# Shaping a minibinder for a MarR family regulator

How does a small protein hold on to a largely helical surface where nonpolar side chains lie among amides, hydroxyls and charges? Covering nonpolar groups is favorable, but covering polar ones strips them of water and may require a new partner. This is the problem that a MarR family transcriptional regulator from the Rhizobium/Agrobacterium group poses for a 74-residue minibinder. Every structure and outcome here is computed, and none comes from measurement.

Target sequence: MHRNPNDPKAVFGGAIVVFARRWRMFIDEKLAESGLTDASWTPLIYLHRLGDGLLQKELAAASGLDESSLVRLIDILSQRGLLERRIDPDDRRARRLYLTDDGRQTAAAIRLQLVALENELLADFSDGDVAAVLGICEGVEAKIEKAKSEIKARG

Starting binder: SKKERIKFFAKIFENTPEILEKAKKNMKGDYFYFSAGGYGYSPSDRVELKREELEEAIEELKRKAKELKELLKQ

Computed backbone of the complex, before any changes:
Amino acid sequence: MHRNPNDPKAVFGGAIVVFARRWRMFIDEKLAESGLTDASWTPLIYLHRLGDGLLQKELAAASGLDESSLVRLIDILSQRGLLERRIDPDDRRARRLYLTDDGRQTAAAIRLQLVALENELLADFSDGDVAAVLGICEGVEAKIEKAKSEIKARG
Amino acid sequence: SKKERIKFFAKIFENTPEILEKAKKNMKGDYFYFSAGGYGYSPSDRVELKREELEEAIEELKRKAKELKELLKQ
């Protein structure tokens, strides 16, 4: 951050939201230079990370995409031969998602690009600096989850 | 089509080595670290590559790109 606010805790929430958006935009711009000009790489990466056999709604939840947006991206990935939909053997109304061999290879290459870009962004910061930021985020997330649980218990 | 898919793959595998060579040049220490694909953080997703392993990955990607480009000529 280029400015020192009088109360960093007062600006933290807004700064994190703007930072997260700018981080994503930079990554998207760099991947677009490599020919990935749509958002379909996101569900591809998440499926590669989480493993085959996910329901579409599970992938949506994990990737933070709404289900209607995910349907479109899955169609793109399927047309490119990167994933397949298969009928769930235990529920014929459900579809599960599977990477093809081409999908796995493509996801691996994209992951390497993402890692290289992220390492470049963080190159001037120590592991200790980055760990401190992650620790704050994890601690705040735990408080948020506790507050949500307390709200459900009262209702 | 198959040709459109091969063009897509060729572009990805062709461009990835260039990005990785820049990252390798800027490496601090003997390890190249990476996490899950960019939009969630999780320490369990971190993977390490030694410099030599990164060099091998770069060369493999270059060979794959060349292979795909030859298929497009057919």

Each trial makes one or more mutations in the template, meaning the best binder design so far, and is compared with it.

## Trial 1

Q: What do I12->L, A23->L and L61->Y do to the starting design?

A: Predicted binding is far stronger. The starting design cannot be placed reliably on the target, so there are no earlier contacts to compare. Now, in the binder's first helix, L12 rests on target T106 and A109, and L23 on target A116 and N119. From the second helix, Y61 meets target A109 and hydrogen-bonds to its backbone. That small alanine plausibly lets larger side chains gather around it, though no mutation can be credited alone. All three enter the template.

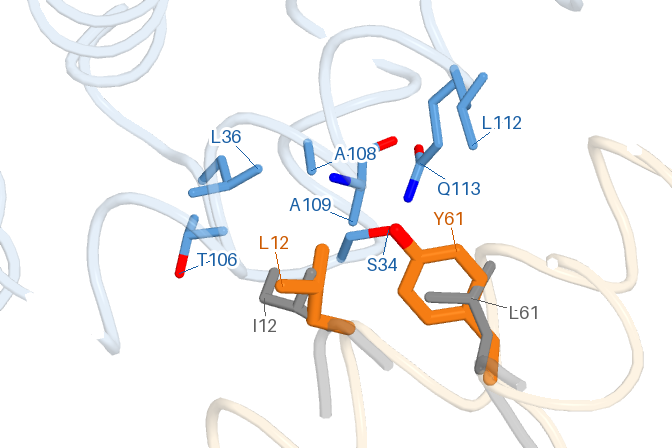
I12->L and L61->Y near target T106, A109 and L112, with old side chains gray, new ones orange and target residues blue. These views use one predicted model apiece and draw its polar contacts as dashes; the text counts only contacts that most of the models share.

## Trial 2

Q: How does the design fare with P17->A and N26->L, both in the first helix?

A: It is predicted to bind better. Position 17 has no lasting target contact either way. N26 only grazes target N119 and A123, whereas L26 lies against target E120 and A123. Binder N15 gains a hydrogen bond to target S34 and binder T16 reaches target A109, while binder Y61 loses its hydrogen bond. Leucine may add nonpolar contact, and removing proline may steady the helix. Both mutations are kept.

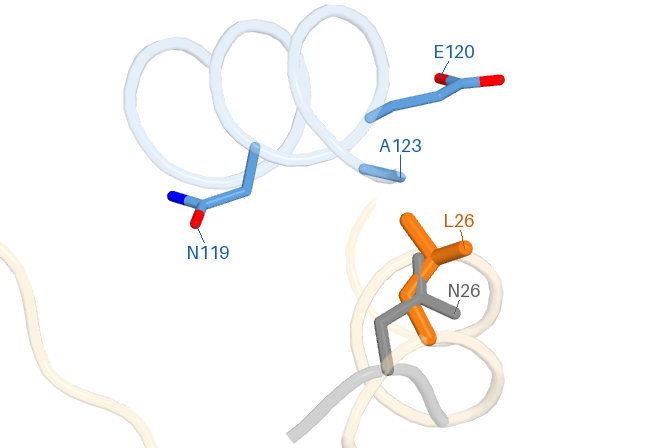
N26->L beside target N119, E120 and A123.

## Trial 3

Q: What follows from L20->I in the first helix and S35->A in a loop?

A: Predicted binding is about unchanged. Either isomer at position 20 sits against target L112, suggesting some freedom of shape there. A35 gives up only serine's faint touch on target V115. The template stays as it is.

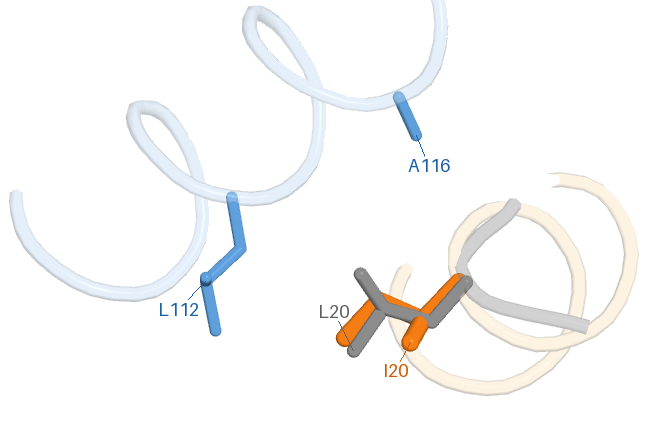
L20->I with target L112 and A116.

## Trial 4

Q: What happens with F13->Q, L23->I and Y39->L together?

A: There is a large predicted loss, and the variant has no dependable placement. In the template, F13 skims target Q105, L23 covers target A116 and N119, and loop residue Y39 leans on target W41. Losing an aromatic partner for that tryptophan could matter, as could reshaping position 23, but the effects cannot be separated. None is kept.

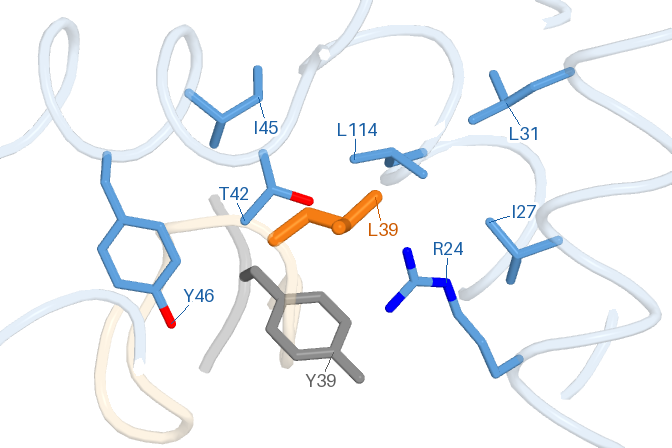
Y39->L among target residues including T42, I45 and Y46.

## Trial 5

Q: How do F9->K and N15->S, in the first helix, affect the design?

A: They are predicted to impair binding. K9 retains phenylalanine's contact with target D102 and adds a salt bridge, but binder R5 loses its own bridge to that aspartate and turns to target Q79 and R80. S15 still hydrogen-bonds to target S34 but lacks asparagine's bond to the target E33 backbone. The new salt bridge may therefore merely replace an old one. Both mutations are dropped.

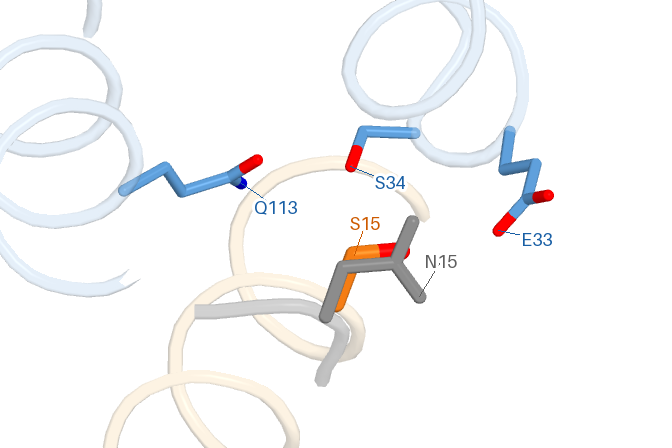
N15->S near target E33, S34 and Q113.

## Trial 6

Q: What comes of F13->L, I19->V and L26->I along the first helix?

A: The variant ranks far lower and is set aside. Position 13 loses its marginal contact with target Q105. V19 keeps target Q113 but trades L117 for A116, and I26 meets target N119 instead of E120 and A123. All three side chains remain nonpolar, so reach and shape are the likely issue, although the responsible position is unclear.

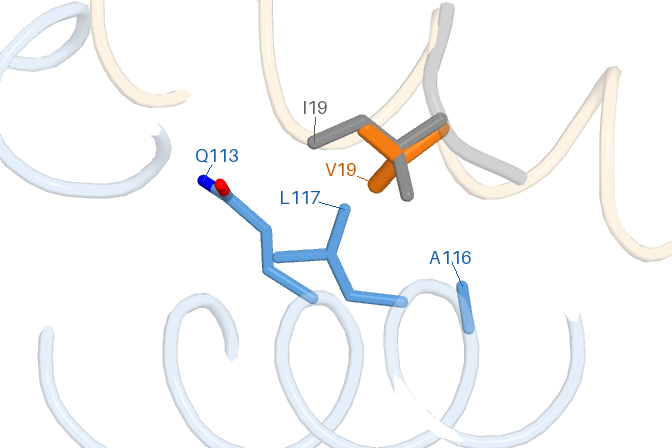
I19->V facing target Q113, A116 and L117.

## Trial 7

Q: What is the effect of the loop mutation V47->G?

A: The design ranks about level with the template, which is retained. V47 only brushes target R111, and glycine makes no persistent contact. This valine seems to contribute little to the interface.

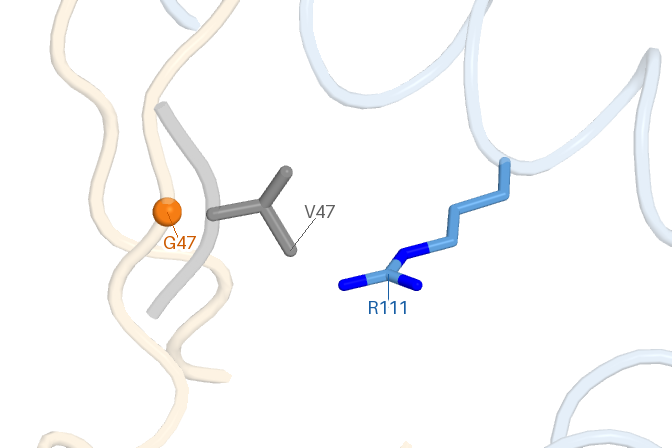
V47->G next to target R111.

## Trial 8

Q: How does the binder respond to T16->K and A36->K?

A: Predicted binding is much weaker, and no convincing bound arrangement emerges. In the template's first helix, T16 fits against target A109 and Q113 and hydrogen-bonds to the latter, while loop residue A36 just reaches target R111. Lysine may be too long at position 16, or be repelled by the target arginine at binder position 36. Neither is carried forward.

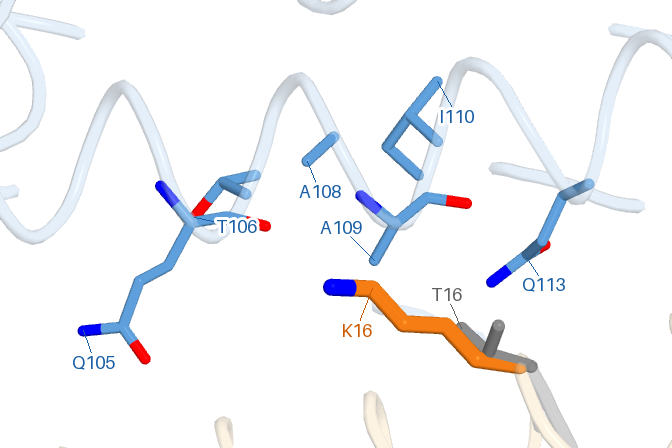
T16->K, with the variant laid onto the earlier design's pose, near target T106, A109 and Q113.

## Trial 9

Q: What does L12->T do on its own?

A: It is predicted to impair binding greatly. Leucine's contacts with target T106 and A109 give way to a hydrogen bond from threonine to the target S34 backbone, and binder F9 picks up target L82. These additions apparently cannot repay the loss of a larger nonpolar side chain against the target helix. L12 stays.

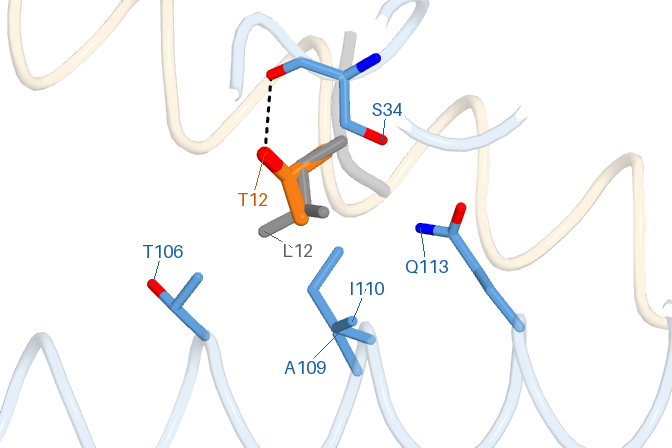
L12->T with target S34, T106 and A109.

## Trial 10

Q: Where do L12->Y, L26->W and V47->I leave the design?

A: It ranks far below the template, and its position on the target becomes uncertain. The template's L12 contacts target T106 and A109, and its L26 contacts target E120 and A123, so bulky rings might crowd either patch. Position 47, at the edge of target R111, is a less likely cause because it tolerates glycine. All three mutations are discarded.

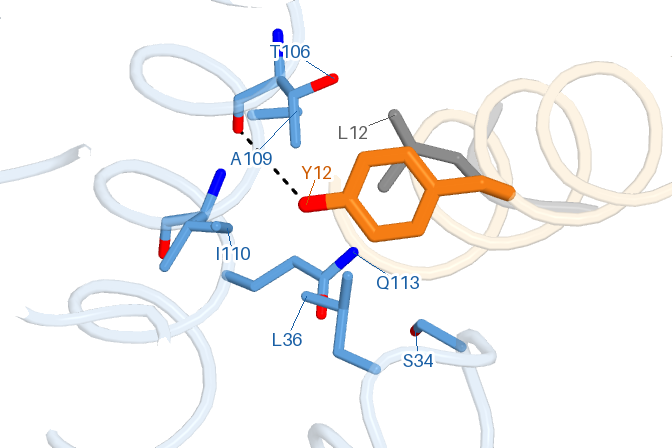
L12->Y amid target L36, T106, A109 and I110.

## Trial 11

Q: What results from pairing F9->A with Y41->W?

A: The pair brings a predicted loss and is not adopted. A9 no longer reaches target D102, and binder loop position 41 moves from target L134 to I45, R49 and R111. As in trial 5, binder R5 abandons target D102 for Q79 and R80. Both trials replace F9, which hints that its ring helps maintain that salt bridge, though neither isolates the effect.

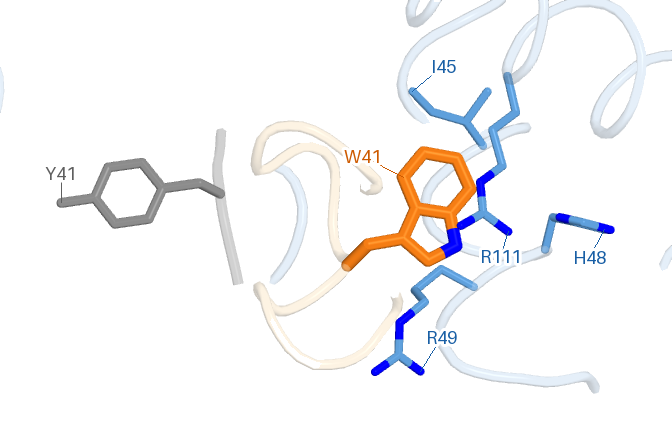
Y41->W, with the old binder laid onto the new pose, near target I45, R49 and R111.

## Trial 12

Q: How does I19->L, in the first helix, compare with the template?

A: It is predicted to improve binding. Leucine touches the same target residues as isoleucine, Q113 and L117. Elsewhere, the backbone of binder L12 gains a hydrogen bond to target Q113, and binder K22 is no longer near the like charge of target K30. That charge pairing also disappears in trial 3 without benefit, so leucine's shape or greater helix preference is a more plausible reason. L19 joins the template.

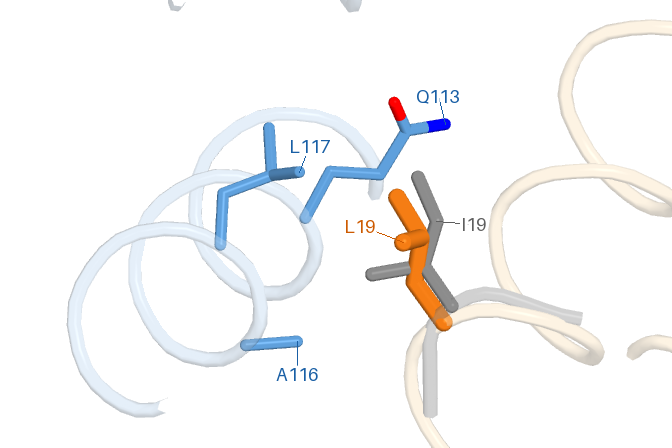
I19->L beside target Q113, A116 and L117.

## Trial 13

Q: What difference does the loop mutation D45->N make?

A: Predicted binding holds roughly steady. D45 lies against target R49 and forms a salt bridge with it, while N45 has no stable contact. The bridge seems to be worth little, perhaps because water competes well for both charges. The template keeps D45.

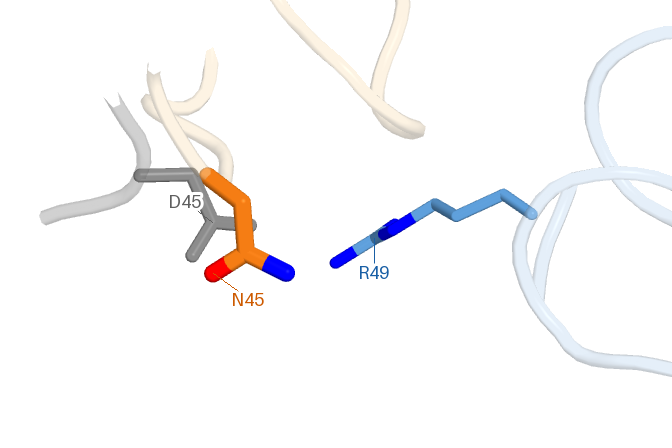
D45->N alongside target R49.

## Trial 14

Q: What is the combined effect of R5->K, L23->V and D45->T?

A: The design is predicted to bind worse. K5 preserves the salt bridge to target D102. V23 keeps target A116 but loses N119, T45 lets go of target R49, and the backbone of binder Y39 loses its hydrogen bond to target Y46. Since trial 13 suggests that the position 45 bridge is dispensable, the shorter valine is a reasonable but unproven suspect. The template is unchanged.

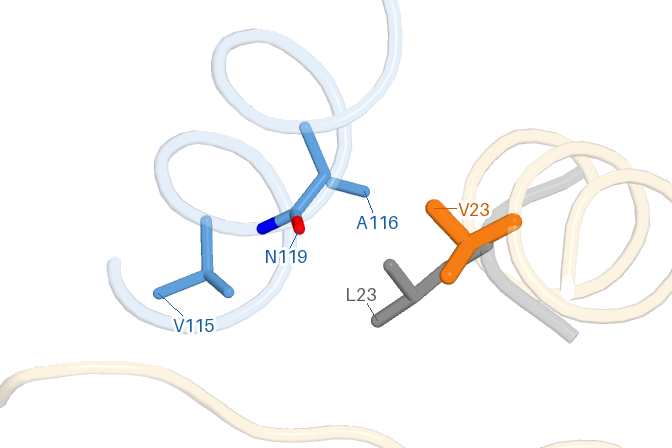
L23->V near target V115, A116 and N119.

## Trial 15

Q: What happens with T16->Y alone?

A: The predicted loss is large, with no trustworthy binding mode remaining. Threonine nestles against target A109 and Q113 and hydrogen-bonds to the glutamine. Tyrosine also has a hydroxyl, but at the end of a large ring. Limited room would explain this result and fit the lysine variant in trial 8. T16 remains.

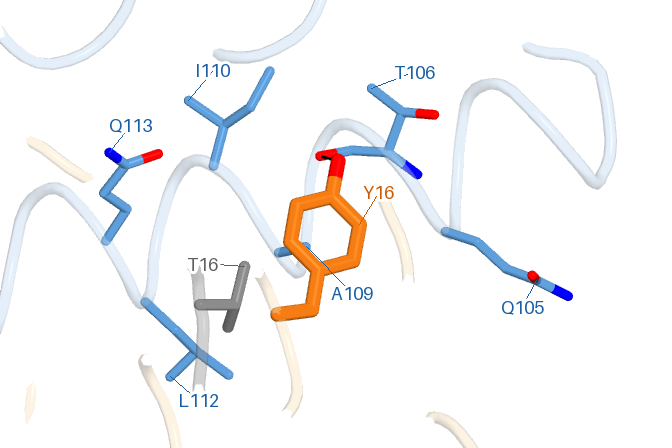
T16->Y among target Q105, A109, L112 and Q113.

## Trial 16

Q: How do K7->E, F32->I and G37->K play out?

A: The ranking hardly moves, and the template stands. Binder positions 7 and 37 have no regular target contact before or after. In the binder's strand, I32 touches target N119 more lightly than F32 does. The backbone hydrogen bonds from binder L12 to target Q113 and from binder Y39 to target Y46 both vanish, suggesting that neither is essential.

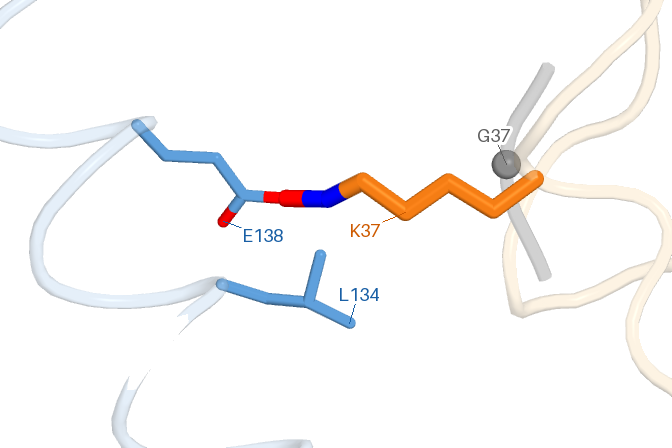
G37->K with target L134 and E138.

## The final design

The best design is the template from trial 12, which ranks far above the start and has a confidently predicted interface. It carries I12->L, P17->A, I19->L, A23->L, N26->L and L61->Y.

Final binder: SKKERIKFFAKLFENTAELLEKLKKLMKGDYFYFSAGGYGYSPSDRVELKREELEEAIEEYKRKAKELKELLKQ

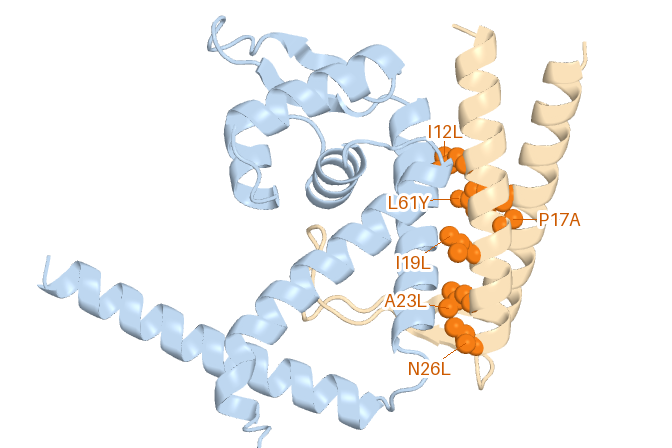
The whole final complex, with the target pale blue, the binder pale orange and side chains that differ from the start as orange spheres.

## What this target wants

The predictions favor a binder helix that lays a row of leucines along the target helix. Binder L12 covers target T106, A109 and I110; L19 meets target Q113 and L117; L23 meets target A116 and N119; and L26 reaches target N119, E120 and A123. Within that row, position 16 suits a compact threonine that can hydrogen-bond to target Q113. Single mutations support the choices at 12, 16 and 19, while the evidence at 23 and 26 comes from combinations.

Around this core, the favored design keeps R5 and F9 at target D102, N15 at target E33 and S34, Y39 at target W41, and Y61 at target A109 and L112, although their separate contributions are unresolved.

The predictions argue against bulk at binder position 16 and a small polar residue at 12. More tentatively, they disfavor large rings at 12 and 26, and valine or isoleucine at 19, 23 and 26. Close nonpolar fit should not be traded for an extra hydrogen bond or salt bridge, since several such bonds come and go with little effect on predicted binding.